Sequence changes at the interface of a designed minibinder

The target was a limonene-1,2-epoxide hydrolase domain-containing protein from Actinomycetes.

Target sequence: MGAAGDVVRKFCAAFASLDASNLRPFLTPETVFENVPLTGQFHRAVGVNEIVSRMQSKLSICVETDFKILSLIEDGGVVFAERSDYFRFPAGTFPTIDAHEWLVCSRWDVADGKIALWRDYYDVTSSLSALGVSWQEYRTYLERARAALA

Starting binder sequence: SEEEEYEEIQKLMDSDEELFKSLVERKKREGEFNPEELRRIEKRLESNIDHMSENLKNMTPEEFEDFFYFDFS

Predicted complex (target, then binder):
């Protein structure tokens, strides 16, 4: 495993703390996160502060998460990885079950030990199938869960 | 616009599939690869991209607005 793959593995492992400030050592003011399946303001985040803020917003609702790398290859600073992103939410967040996984393939560019580009590909519909909700319902239920924590 | 966002997403997908294939070919030539890892990543990338492309093709205008323009802020 080369230096770029090591950065990616450590970055993903940091999510389990549920504290997005632990992501900061891997990011720069120029880092680009691209959430390819989404459009509008949720499609891209640029810079360490925006990325950390976006991730903290999601992590604050979770009671447990694990960004597990299943397979990874790299060439120079380019990384492709297969991930399973596990999320568990407070009991009763969804009418069905309160945990699910996102099956993700990601492309990364790593330079000088920092992530320059983080780009995620996933299928929203299949990732939500275990919960039995639409994308809109998913966002609504999570917003309710966030409000209950305030 | 909607058409511009679709085109940009398609370009990203095409570019990364091409980059991945190029990376795989280089790894095979160098003899430094795990065949199962390459197969798993290839399968996940192709499946996710195929499903995303199908979603984009089959969305009604109403579904498109709900999916792509929903704004939390």

All structures and effects described here were predicted by computation, and none was measured experimentally.

Introduced into the starting binder, L45M was a setback for predicted binding. Leu45, in the second helix, had rested against the target's Phe80, Cys105 and Tyr121, whereas methionine no longer reached Tyr121. The branched leucine probably filled this hydrophobic site better than a flexible, unbranched chain. The starting design remained the baseline.

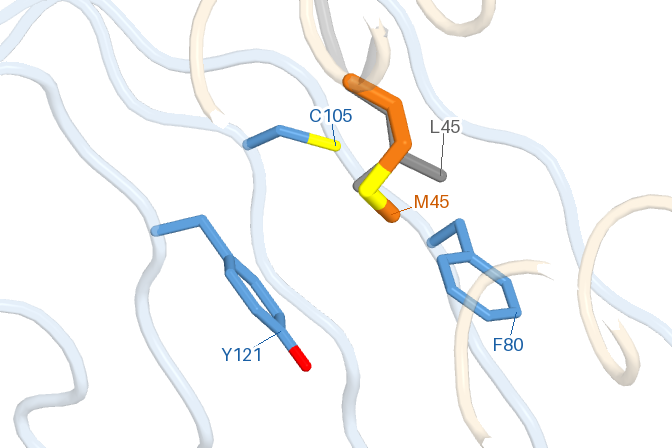
L45M beside target Phe80, Cys105 and Tyr121, with the old side chain in gray, the new one in orange and target residues in blue. Here and below, any dashes link polar atoms that lie close in one sampled model; the text goes by what most predictions agree on, which may be fewer bonds.

Following D16F, K27R and Y69L, the modelled complex was far less stable. Asp16, in the first helix, had formed salt bridges with the target's Arg107 and Arg119 and a hydrogen bond to its Tyr121, which phenylalanine replaced with packing alone. Arg27 kept a hydrogen bond to the backbone of target Glu74 but left Asp75, and position 69 remained peripheral. Loss of the carboxylate was the likeliest cause, although the step did not isolate it.

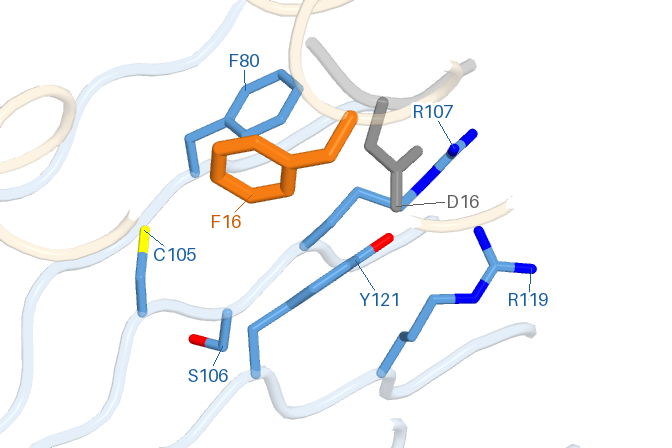
D16F with target Phe80, Cys105, Arg107, Arg119 and Tyr121.

Owing to K27R, H51E and F72E, the predicted complex weakened. This time Arg27 only grazed the target's Glu74. His51 had hydrogen-bonded to target Asp123, and glutamate instead set one negative charge beside another. In the binder's tail, Phe72 had lain against target Glu143, while Glu72 found no stable partner. Any of these changes could have contributed.

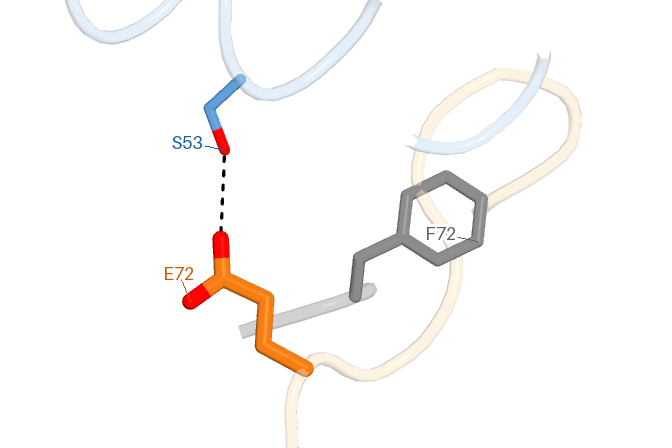
F72E near target Ser53, with the old binder superimposed on the new pose.

Introduced on its own, F68N improved predicted binding. Phe68, in the third helix, had simply leaned on the target's Thr39. Asparagine hydrogen-bonded to the backbone of target Gln41, and its own main chain bonded to Thr39, suggesting that a small amide suited this polar loop better than a ring. Nearby, binder Phe64 gained a backbone hydrogen bond to Thr39, and binder Asp66 a salt bridge with target Arg139. This variant became the baseline.

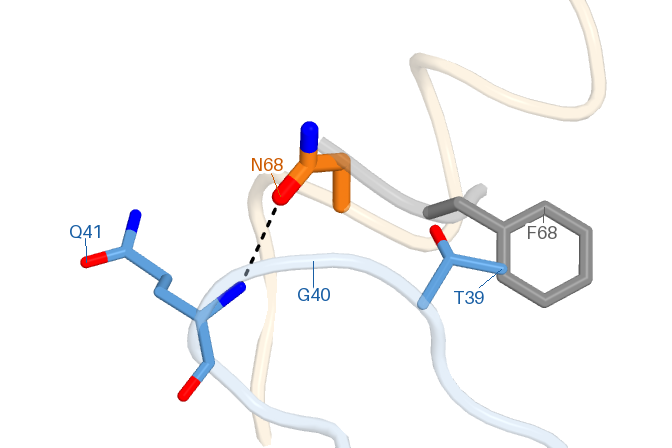
F68N with target Thr39, Gly40 and Gln41, the old binder superimposed on the new pose.

Following M52N, the complex was computed to be about equally stable. Met52, in the second helix, had covered the target's Val36, Pro37, Tyr121 and Tyr122, of which asparagine retained only Pro37. New contacts elsewhere, including binder Met13 against target Val36, may have compensated. The mutation was not kept.

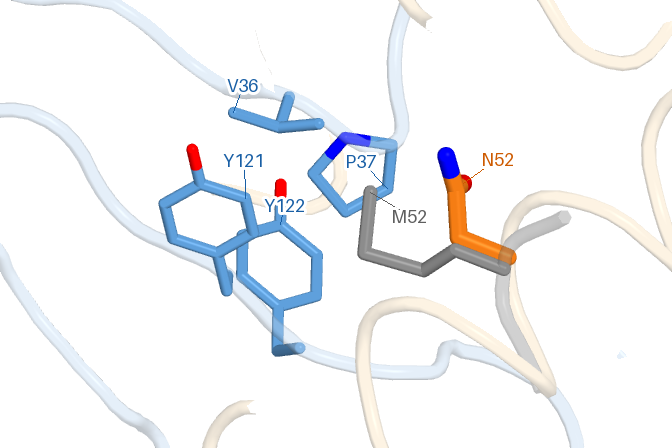
M52N with target Val36, Pro37, Tyr121 and Tyr122.

Owing to E37F, the modelled complex weakened greatly. Glu37, early in the second helix, had touched the target's Ser71, and phenylalanine extended this contact to Leu72 and Ile73. Farther away, binder Arg44 left target Val104 and binder Phe67 left target Thr39. The ring may have altered how the binder was seated, but the contacts did not readily explain so large a penalty.

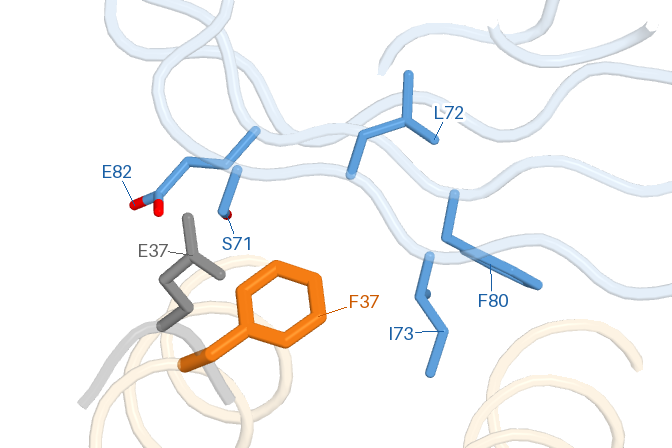
E37F with target Ser71, Leu72, Ile73, Phe80 and Glu82, the old binder superimposed on the new pose.

Introduced into the baseline, L45F was a setback for predicted binding. Phenylalanine met the same target residues as leucine, namely Phe80, Cys105 and Tyr121, but binder Arg40 lost its hydrogen bond to target Ser71 and binder Asp16 moved off Phe80. Together with the methionine result, this suggested that the site was sensitive to shape and that hydrophobicity alone was insufficient.

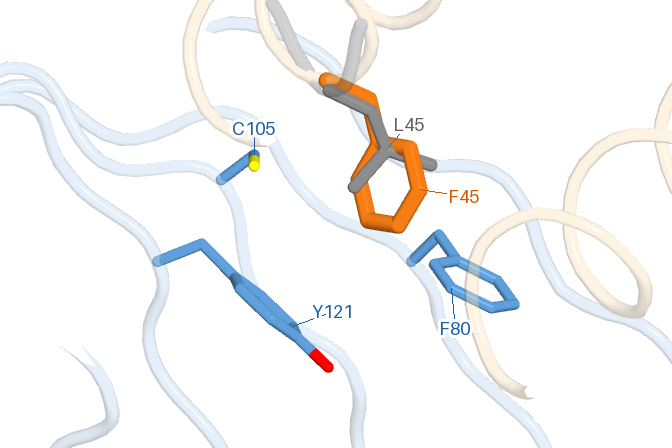
L45F with target Phe80, Cys105 and Tyr121.

Following E5T, R26M and F64G, the predicted complex was much less stable. Threonine lost the hydrogen bond from Glu5 to the backbone of target Gly40. Methionine still lay against target Asp75 but could not reproduce the salt bridge of Arg26. Glycine gave up the packing and backbone hydrogen bond of Phe64 with target Thr39, and may also have loosened the third helix. The penalty could not be apportioned among these mutations.

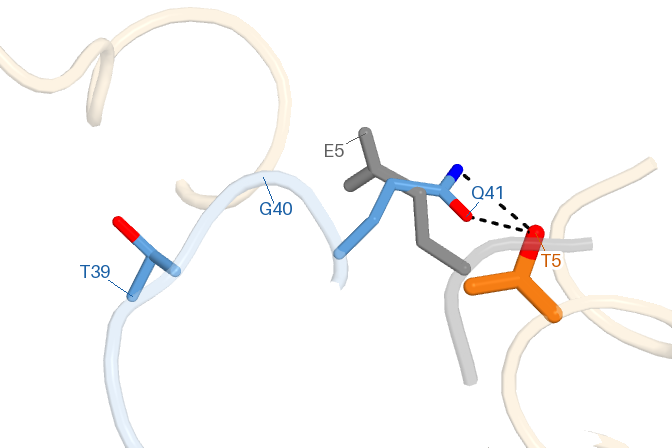
E5T with target Thr39, Gly40 and Gln41.

With E8L, the modelled complex held together about as before. Glu8, in the first helix, had formed a salt bridge with the target's Arg44 while sitting close to its negatively charged Glu34. Leucine made no lasting contact, so the loss of an attraction and of a repulsion may have cancelled. The baseline was unchanged.

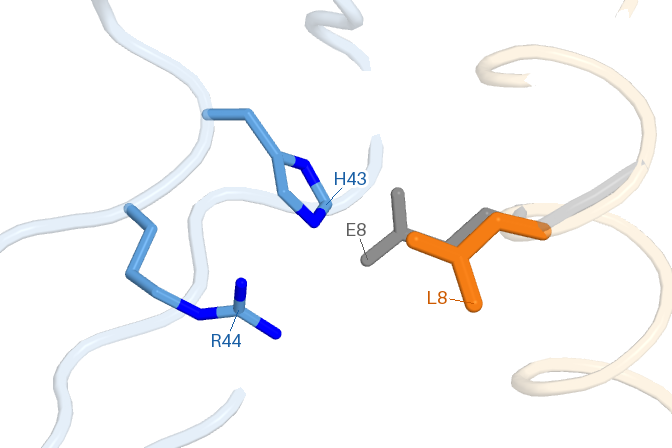
E8L with target His43 and Arg44.

Introduced together, I9R, D16Q and N55Q were a large setback for predicted binding. Ile9 had packed against the target's His43, and arginine added hydrogen bonds to that residue and to the backbone of Val36 and Leu38. Position 55 remained marginal. Gln16 hydrogen-bonded to target Arg119 but lost the salt bridges of Asp16 and its hydrogen bond to Tyr121. As with D16F, removal of this charge accompanied a steep decline, though again alongside other mutations.

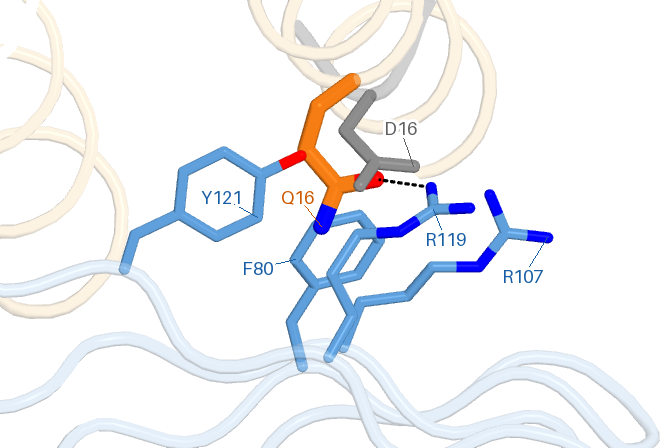
D16Q with target Phe80, Arg107, Arg119 and Tyr121.

Following E5H, the predicted stability of the complex was essentially the same. Histidine only brushed the target's Gly40, whose backbone Glu5 had hydrogen-bonded. That bond therefore seemed dispensable, which pointed tentatively to R26M or F64G as the costlier part of the earlier combination. Glu5 was retained.

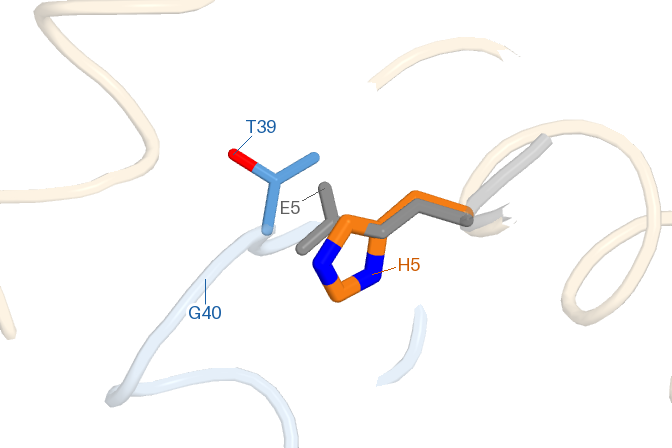
E5H with target Thr39 and Gly40.

Owing to L12V, F64I and D66E, the modelled complex strengthened. Val12 preserved the packing of leucine against target Arg119 and its backbone hydrogen bond to Tyr121. Ile64 largely withdrew from target Thr39. Asp66 had formed a salt bridge with target Arg139 and a main-chain bond to Trp135, whereas Glu66 packed against Trp135 and bonded to Arg139 through its main chain. Binder Met59 also reached Trp135, and binder Phe67 reached target Leu38. A better seating of the third helix was plausible, but no single mutation could be credited. All three entered the baseline.

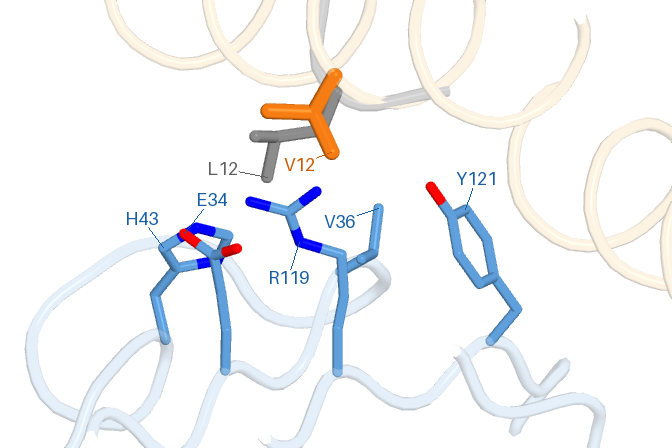
L12V with target Glu34, Val36, His43, Arg119 and Tyr121.

Introduced into this new baseline, I9E, L38F and M52V reduced predicted binding. Position 9 exchanged the target's His43 for Val36, placing a charge against a nonpolar side chain. Phe38 lay on target Ile73 as leucine had, and Val52 kept target Pro37 but lost Val36. Since asparagine had been tolerated at position 52 in an earlier background, shortening that side chain was not an obvious explanation, and the cause remained unresolved.

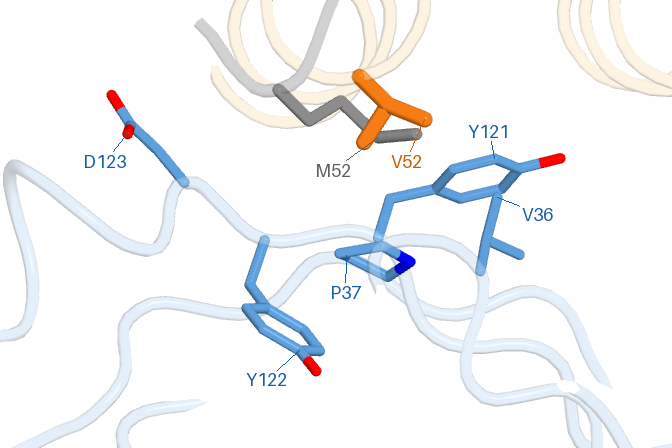
M52V with target Val36, Pro37, Tyr121, Tyr122 and Asp123.

Following F72K, the computed complex was less stable. In the baseline, Phe72 had by now settled among the target's Leu38, Val124, Trp135 and Tyr138. Lysine left this hydrophobic cluster and touched only target Phe42, while binder Met59 and Glu66 lost contact with Trp135. The aromatic ring thus appeared to anchor the tail in a site poorly suited to a charge.

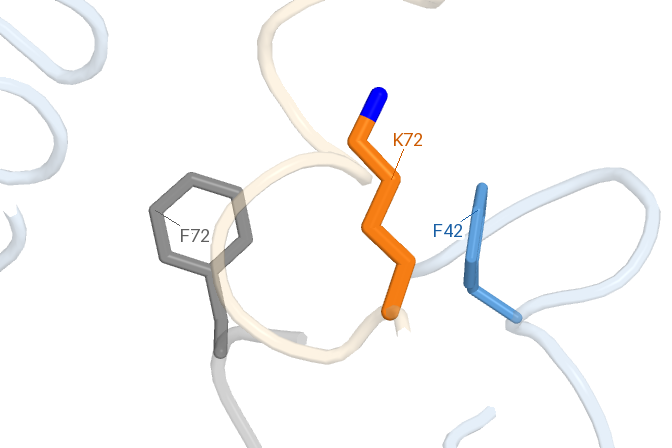
F72K with target Phe42, the old binder superimposed on the new pose.

Owing to L19Y, M59G and F72L, the predicted complex weakened. Tyr19 maintained the contact of leucine with target Phe80, and added packing against Val78 and a hydrogen bond to Asp75. Glycine abolished the contact between Met59 and target Trp135. Leu72 stayed in the hydrophobic cluster, trading target Val124 for Trp102. Binder Phe20 and Arg26 also lost packing with target Ile73 and Asp75, respectively. The losses may have outweighed the gains, but the individual effects were not separable.

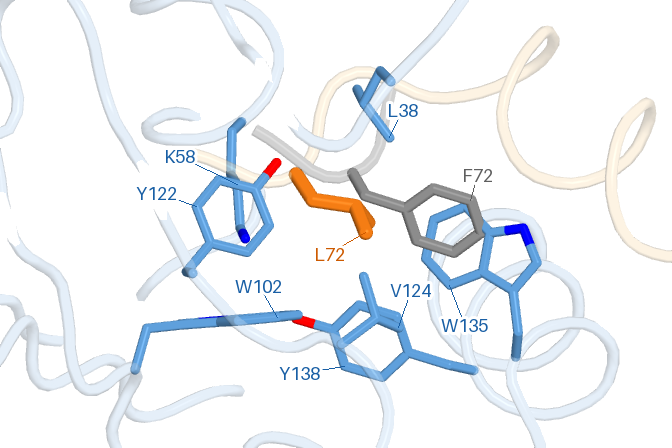
F72L with target Leu38, Trp102, Val124, Trp135 and Tyr138.

Introduced alone, D71S was a setback for predicted binding. Asp71, in the tail, had packed against the target's Phe42 and formed a salt bridge with its Arg54. Serine kept only the packing, and the adjacent binder Phe70 came away from target Leu142 and Glu143. The ion pair probably helped to hold the tail in position.

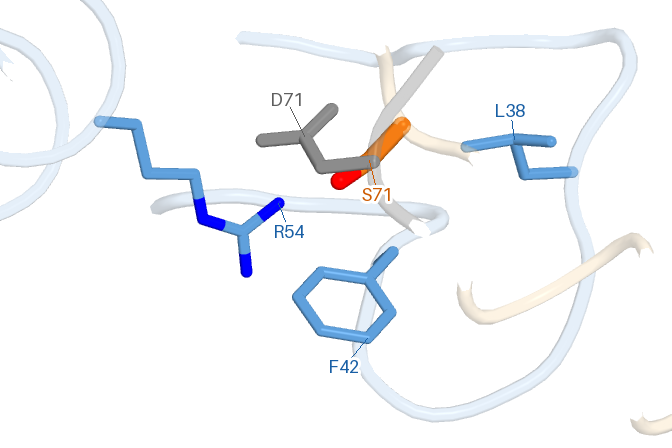
D71S with target Leu38, Phe42 and Arg54.

Following V12R, the modelled complex was less stable. Arginine gained a salt bridge with target Glu34 and a hydrogen bond to His43, but it brought a positive charge close to target Arg119, and the backbone hydrogen bond from position 12 to Tyr121 disappeared. These costs apparently exceeded the benefit, and valine was retained.

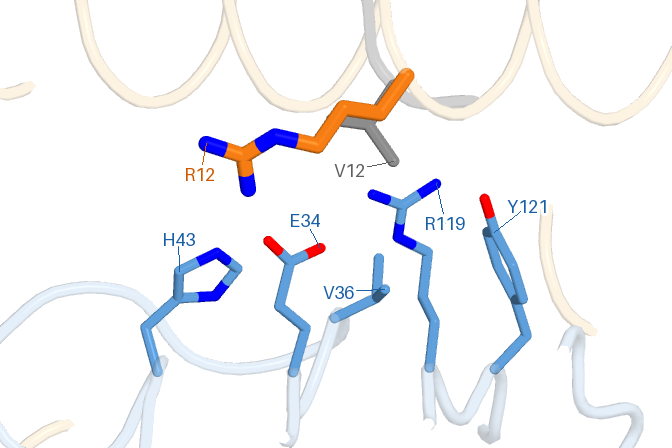
V12R with target Glu34, Val36, His43, Arg119 and Tyr121.

The best design therefore carried F68N together with L12V, F64I and D66E. Its interface was modelled with confidence, and its predicted binding was far better than that of the starting design.

Final binder sequence: SEEEEYEEIQKVMDSDEELFKSLVERKKREGEFNPEELRRIEKRLESNIDHMSENLKNMTPEEIEEFNYFDFS

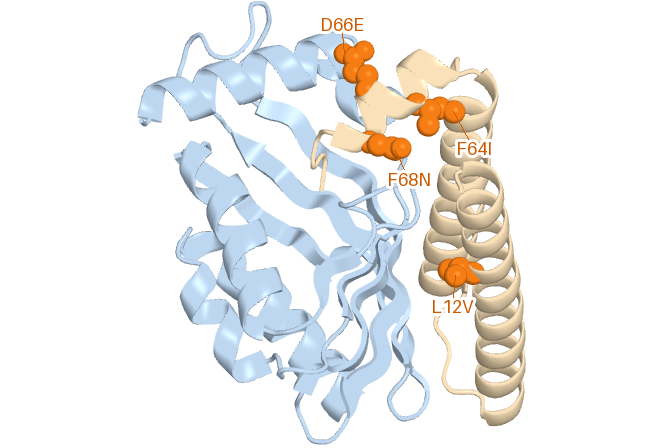
The final complex, with the target in pale blue, the binder in pale orange and side chains that differ from the start as orange spheres.

Overall, the predictions favored a hydrophobic core with well-matched charges around it. Binder Leu19, Phe20, Leu23, Leu38 and Ile41 covered the target's Ile73 and Phe80, while Met13, Leu45 and Ile49 met its Tyr121. Of these, only position 45 was varied alone, and leucine was preferred to both methionine and phenylalanine. An acidic residue was favored at position 71, opposite target Arg54, and probably at position 16, opposite target Arg107 and Arg119. Binder Arg26 and Arg40 paired with target Asp75 and Glu82, although their individual value was not established.

Toward the binder's C-terminus, the predictions favored a small amide at position 68 against the target loop around Thr39, and phenylalanine at position 72 against the hydrophobic cluster containing target Trp135. Position 12 was best served by a modest aliphatic side chain, while positions 5, 8 and 52 each tolerated a substitution. The models argued against aromatic bulk at positions 37 and 45, a charge at position 72, a positive charge beside target Arg119 and, less certainly, a negative one beside target Asp123 or glycine at positions 59 and 64. Additional contacts did not by themselves bring better predicted binding.